Target, a DUF317 domain-containing protein (possibly just one domain of it): MTEHDRAGRQARPPTDPRNSWATWTTQSIISGPGGVTTAEIGPISGDLTVHTTWVDGEARLTVQYTGALDWYTVSGSPVPAPDETTARAIHQAMVNGVKTGRGASAPAPPADA

Starting design, a 76-residue minibinder: SSEDDAEIIVKVEEKPGGEKELTFVFRTDLKDVEKFKKGREKFREKMEEKAKDYPQIVEDVMRQLDDMLKRLEESQ

A model of the two together, with the target as the first chain:
Amino acid sequence: MTEHDRAGRQARPPTDPRNSWATWTTQSIISGPGGVTTAEIGPISGDLTVHTTWVDGEARLTVQYTGALDWYTVSGSPVPAPDETTARAIHQAMVNGVKTGRGASAPAPPADA
Amino acid sequence: SSEDDAEIIVKVEEKPGGEKELTFVFRTDLKDVEKFKKGREKFREKMEEKAKDYPQIVEDVMRQLDDMLKRLEESQ
């Protein structure tokens, strides 16, 4: 019955990140108190823009004060993301985390359920 | 235009909370330098058409693609 999962699903290769690149940018998110924790300068809050890049099987999460030149790495980035759908969900979870604030970090990858 | 010019998606969406969400998808053979360059050109054209009101974001995304291309060339 469940002999082996060797073929993965349908023997279809997973999305190969070397064949795809995707980004999502959500601009002008008003953060909750405590904002987002960044690797370079700690927490930032206020009017923030989140940028997620999916490439090489990873979702790379960066954040800036909206309109600034500098981008900061969200703590916990990069997040494993085997396909574009997972990376998009990670971006949306990050946007929601920014709105919550409290020093939000990169969301965990969605569980396989 | 054989194997389907690079698949490119550029979407700009306003969210109910007032934030703007920009989606950029670029599907091509990223390890093939010539296909990457060709797709990047088409990507720039589409961004200039559909995201012209967001020049800072466009510039940052294009810089990101340039960095990816440079790293690809160095790792080949």

The binder lays its second strand alongside the target's, pairing backbones from the target's N19 to Q27. Binder residues F26, F43, V61, L65 and M68 gather around the target's W21, while the binder's E19 and R27 form salt bridges with the target's K99 and E84. Every structure and every change in binding described here is a prediction, not a measurement.

## Trial 1: F24I

With F24I, the modelled complex seems about as tightly bound as before. Isoleucine keeps this strand position's backbone hydrogen bond to the target's T23 and adds packing against the target's W21 and T23. A branched hydrophobic side chain apparently serves as well as the ring.

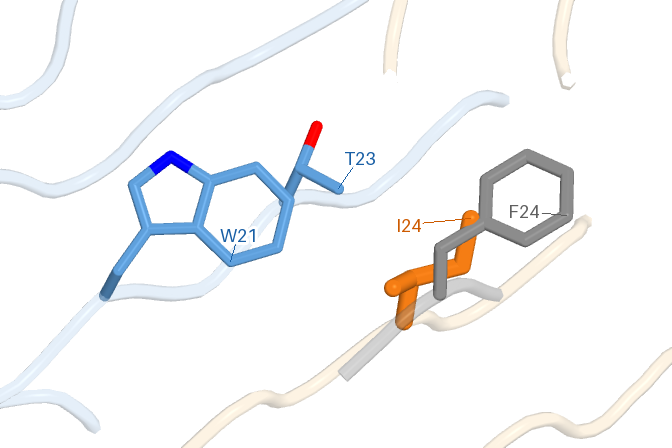
F24I beside the target's W21 and T23, with the old side chain gray, the new one orange and target residues blue. The close-ups each come from a single predicted structure, whose polar contacts are dashed; the text counts only contacts that most of the models share.

## Trial 2: M68L

Judged against the running best, still the starting design, the M68L variant's predicted hold is neither firmer nor looser. Both side chains reach from the second helix to the target's W21, and the binder's V25 now touches the target's A22. One greasy contact seems to replace another.

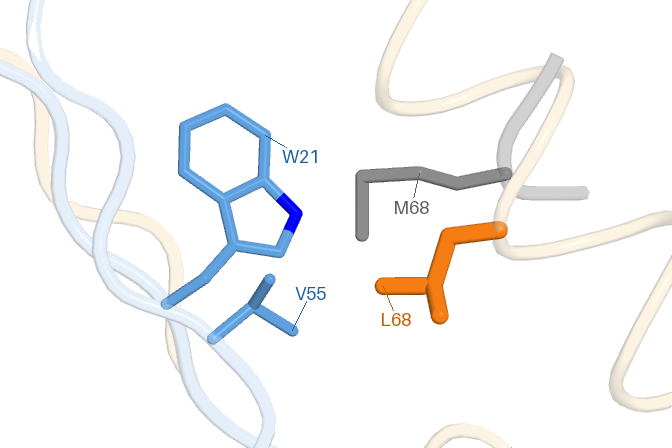
M68L with the target's W21 and V55.

## Trial 3: L65M

L65M is expected to leave the strength of the complex essentially unchanged. Flexible methionine rests against the target's W21 as leucine does, probably covering the ring about as well.

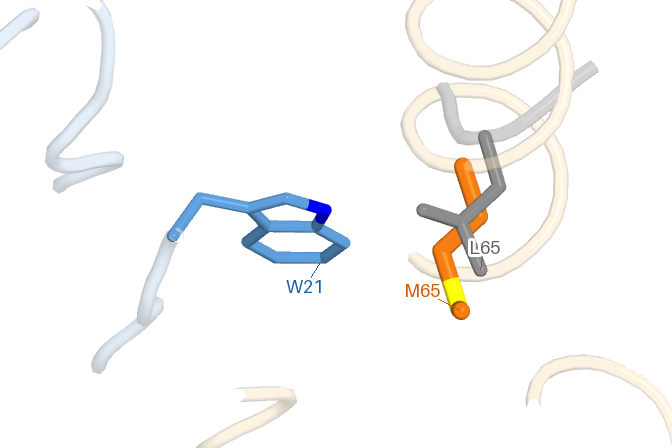
L65M next to the target's W21.

## Trial 4: R27M

With R27M, the binder is expected to bind about as tightly. This strand position loses its salt bridge to the target's E84, but methionine stays against the target's S20 and packs on its W54 and E84. Together with new contacts elsewhere, that may offset the lost charge pair.

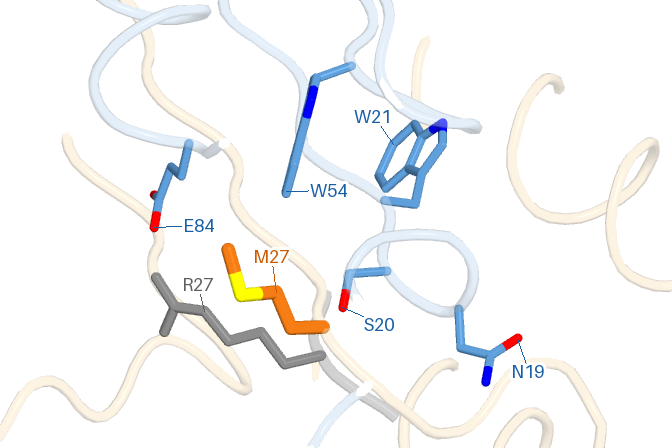
R27M among the target's N19, S20, W21, W54 and E84.

## Trial 5: E21V

Under E21V, the computed interface becomes neither stronger nor weaker. The glutamate, on the pairing strand, only grazes the target's T25, T26, H91 and Q92. Valine suits a strand and settles against the target's T26, evidently too small a gain to matter.

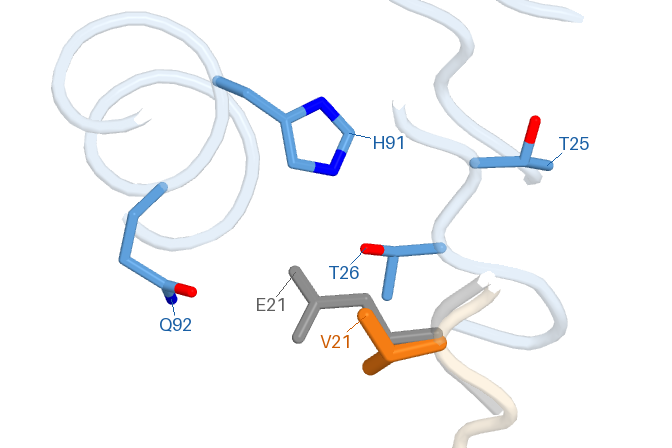
E21V near the target's T25, T26, H91 and Q92.

## Trial 6: V61Y

With V61Y, the modelled complex seems more loosely bound. Valine in the second helix packs on the target's W21. Tyrosine keeps that contact, adds packing on the target's T23 and H51, and hydrogen-bonds to its T25 and H51. These additions do not explain the loss, though the bulky ring may crowd the interface.

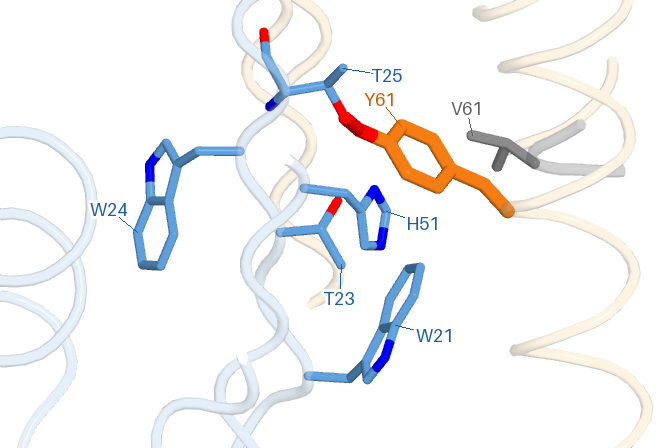
V61Y with the target's W21, T23, W24, T25 and H51.

## Trial 7: L30A

Against the running best, the L30A variant's predicted grip is much the same. Leucine, in the loop after the pairing strand, lies on the target's N19 and S20, whereas alanine only brushes N19. The leucine's packing therefore seems to contribute little.

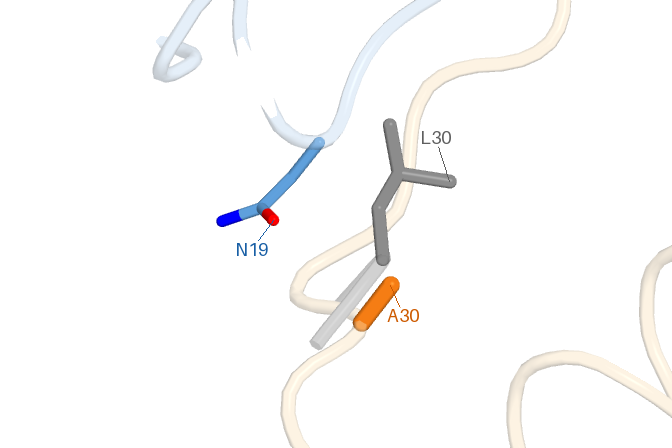
L30A by the target's N19, with the old binder laid onto the new pose.

## Trial 8: L65N

L65N is expected to leave binding about where it is. Asparagine still contacts the target's W21, despite being polar. Since leucine, methionine and asparagine fare alike, this helix position does not appear to depend on a hydrophobic side chain.

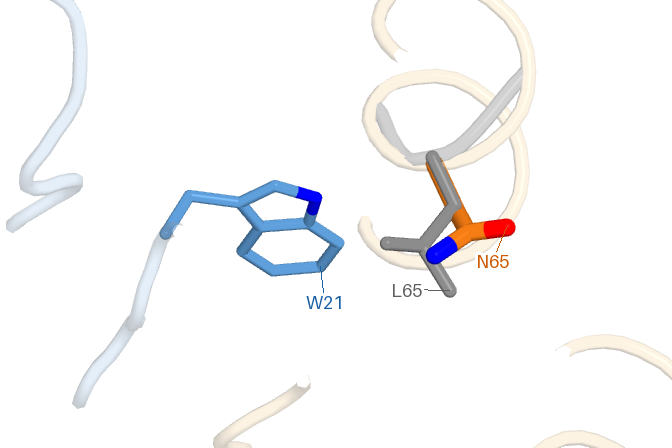
L65N beside the target's W21, with the old binder superimposed on the new pose.

## Trial 9: L22N

With L22N, the binder is expected to bind less tightly. L22 pairs its backbone with the target's T25; asparagine makes no lasting contact, and the binder sits differently on the target. Asparagine is a poorer strand former than leucine, so it may unsettle the pairing even though the lost bond belongs to the backbone.

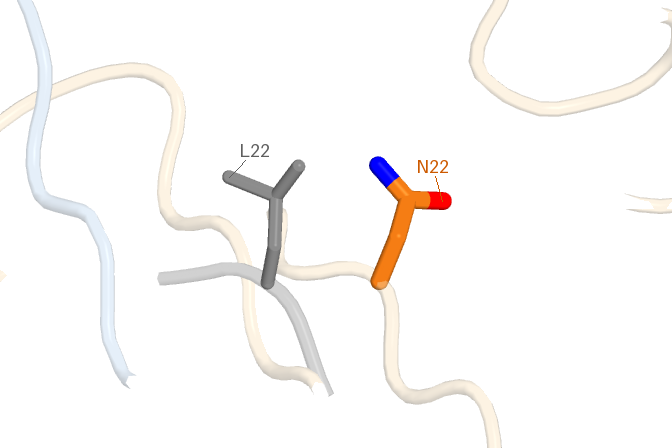
L22N, with the old binder laid onto the new pose and no target residue close enough to draw.

## Trial 10: D60F

Under D60F, the predicted interface becomes far stronger. Aspartate in the second helix has no consistent contact with the target. Phenylalanine reaches the target's H51 and W71, and the binder's I57 also meets W71. A flat, nonpolar ring is a natural partner for these aromatic side chains, and covering them probably accounts for the gain. D60F becomes the running best.

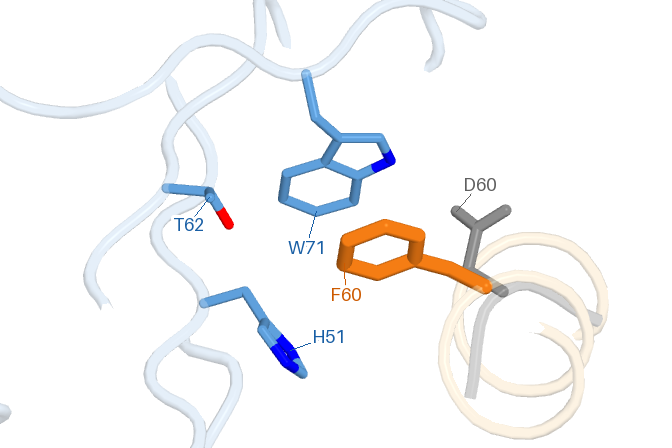
D60F with the target's H51, T62 and W71.

## Trial 11: E21D

With E21D added, the modelled complex seems just as tightly bound. In the running best, the binder's E21 hydrogen-bonds to the target's T26, and the shorter aspartate preserves both bond and charge. The binder's F26 loses its packing on the target's W21 at no evident cost.

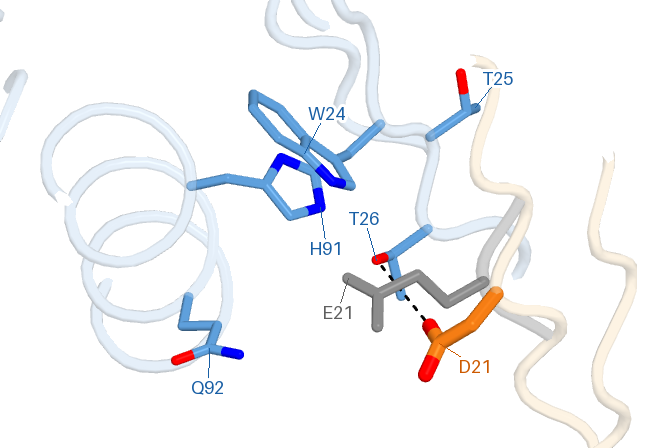
E21D near the target's W24, T25, T26, H91 and Q92.

## Trial 12: F43Y

Judged against the running best, the F43Y variant's predicted hold is far looser. Either ring reaches from the first helix to the target's W21. Elsewhere, the binder's I57 trades the target's W71 for Q27, and the pairing strand gains contacts. None of this clearly explains so large a drop; the added hydroxyl may be hard to accommodate in nonpolar surroundings.

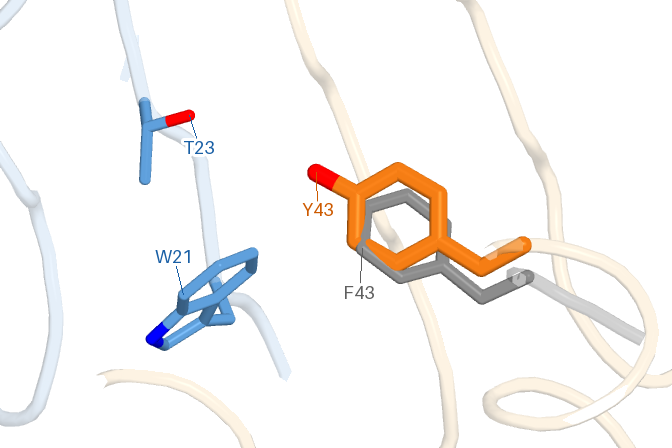
F43Y with the target's W21 and T23.

## Trial 13: Q56L

Q56L is expected to make little difference to the strength of the complex. Glutamine, early in the second helix, hydrogen-bonds to the backbone of the target's G67 and A68. Leucine cannot, and leans on the target's L69 instead. The binder's E19 also gains the target's I29, while I57 loses the target's W71. The exchanges appear to balance.

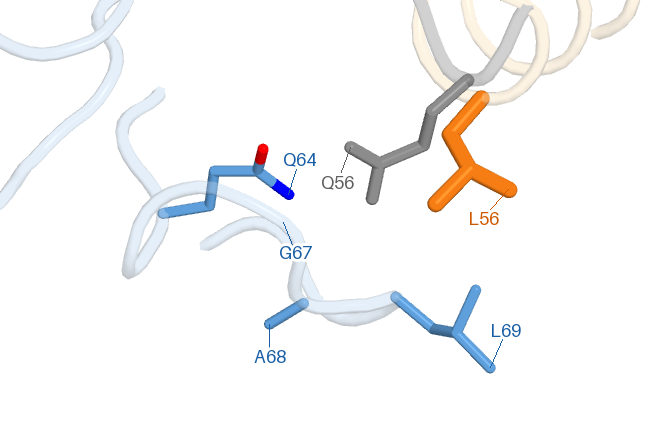
Q56L beside the target's Q64, G67, A68 and L69.

## Trial 14: E13Q

With E13Q, the binder is expected to bind less tightly. Neither side chain on the first strand touches the target steadily, so contacts offer no explanation. Removing the negative charge might weaken a longer-range attraction to the target's R88.

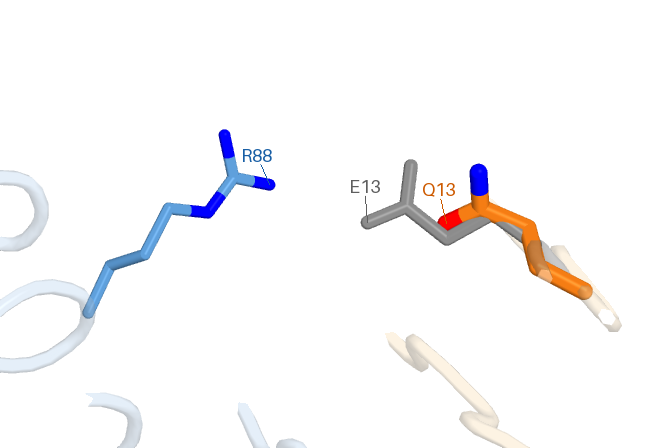
E13Q and the target's R88.

## Trial 15: V61N

Under V61N, the computed interface becomes stronger. Asparagine keeps valine's packing on the target's W21 and adds a hydrogen bond to the target's T23, although the binder's I57 slips off the target's W71. Tyrosine also made hydrogen bonds here, so the advantage may lie in supplying a polar group without much bulk. V61N joins D60F in the running best.

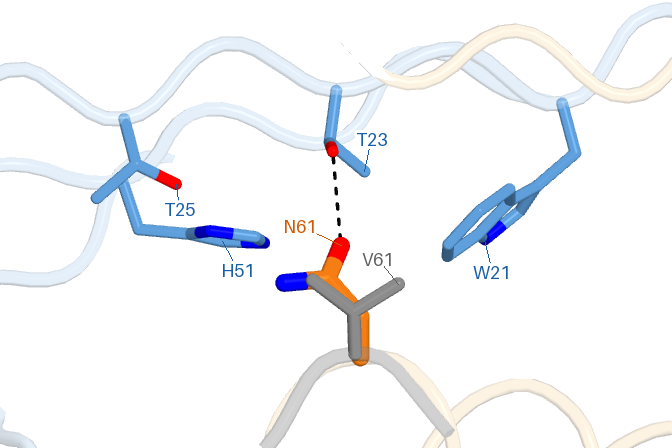
V61N among the target's W21, T23, T25 and H51.

## Trial 16: L30F

With L30F, the modelled complex seems more tightly bound. Leucine touches only the target's N19 in the running best. Phenylalanine spreads across the target's R18, N19, S20 and W21, with a backbone hydrogen bond to N19. The binder's F24 and Q64 also gain contacts with that tryptophan. The broad ring apparently covers surface that leucine and alanine leave unused, and L30F is carried forward.

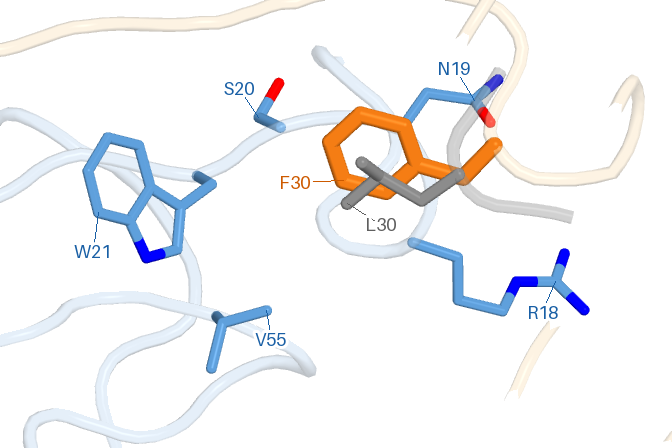
L30F with the target's R18, N19, S20, W21 and V55.

## Trial 17: I57F

Compared with the running best, the I57F variant's predicted hold is far looser. Isoleucine in the second helix packs on the target's T25. Phenylalanine also reaches the target's Q27, T49 and W71, but the binder's Y54 loses its contact with Q27. The larger ring may force its neighbours out of place, costing more than the added packing returns.

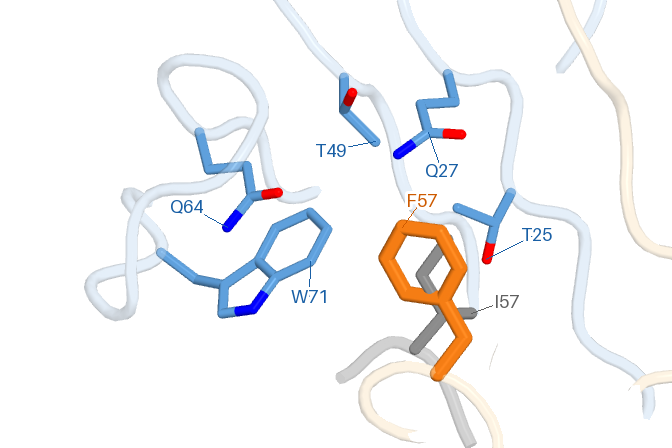
I57F among the target's T25, Q27, T49, Q64 and W71.

## What this target wants

The best design overall is D60F+V61N+L30F, with a confidently modelled interface and far stronger predicted binding than the start.

Final sequence: SSEDDAEIIVKVEEKPGGEKELTFVFRTDFKDVEKFKKGREKFREKMEEKAKDYPQIVEFNMRQLDDMLKRLEESQ

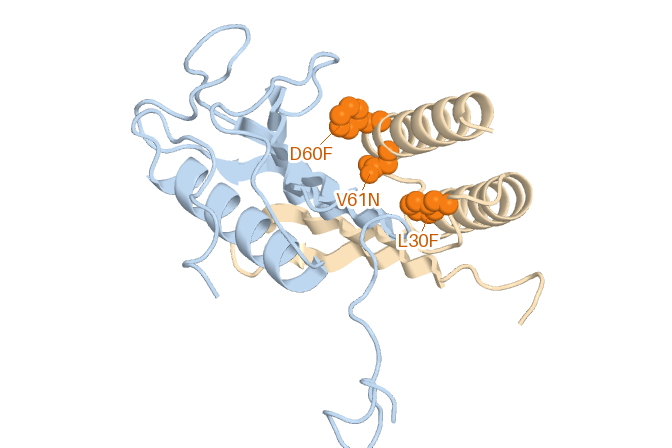
The whole final complex, with the target pale blue, the binder pale orange and the side chains that differ from the start as orange spheres.

The predictions favor a binder that keeps its strand paired with the target's N19 to Q27 and encloses the target's W21, here with F24, F26, F30, F43, N61, Q64, L65 and M68. The largest gain comes from phenylalanine at binder position 60, against the target's H51 and W71. Phenylalanine also suits position 30, along the target's R18 to W21. Position 61 does best with compact, polar asparagine, which in the final model hydrogen-bonds to the target's T23 and H51.

Binder positions 21, 24, 27, 56, 65 and 68 tolerate the substitutions tried. The predictions favor keeping leucine at 22, phenylalanine at 43, isoleucine at 57 and, for less clear reasons, glutamate at 13. They argue against asparagine at 22 in the pairing strand, a hydroxyl on the ring at 43, and large aromatics at 57 or 61, even when those rings touch more of the target.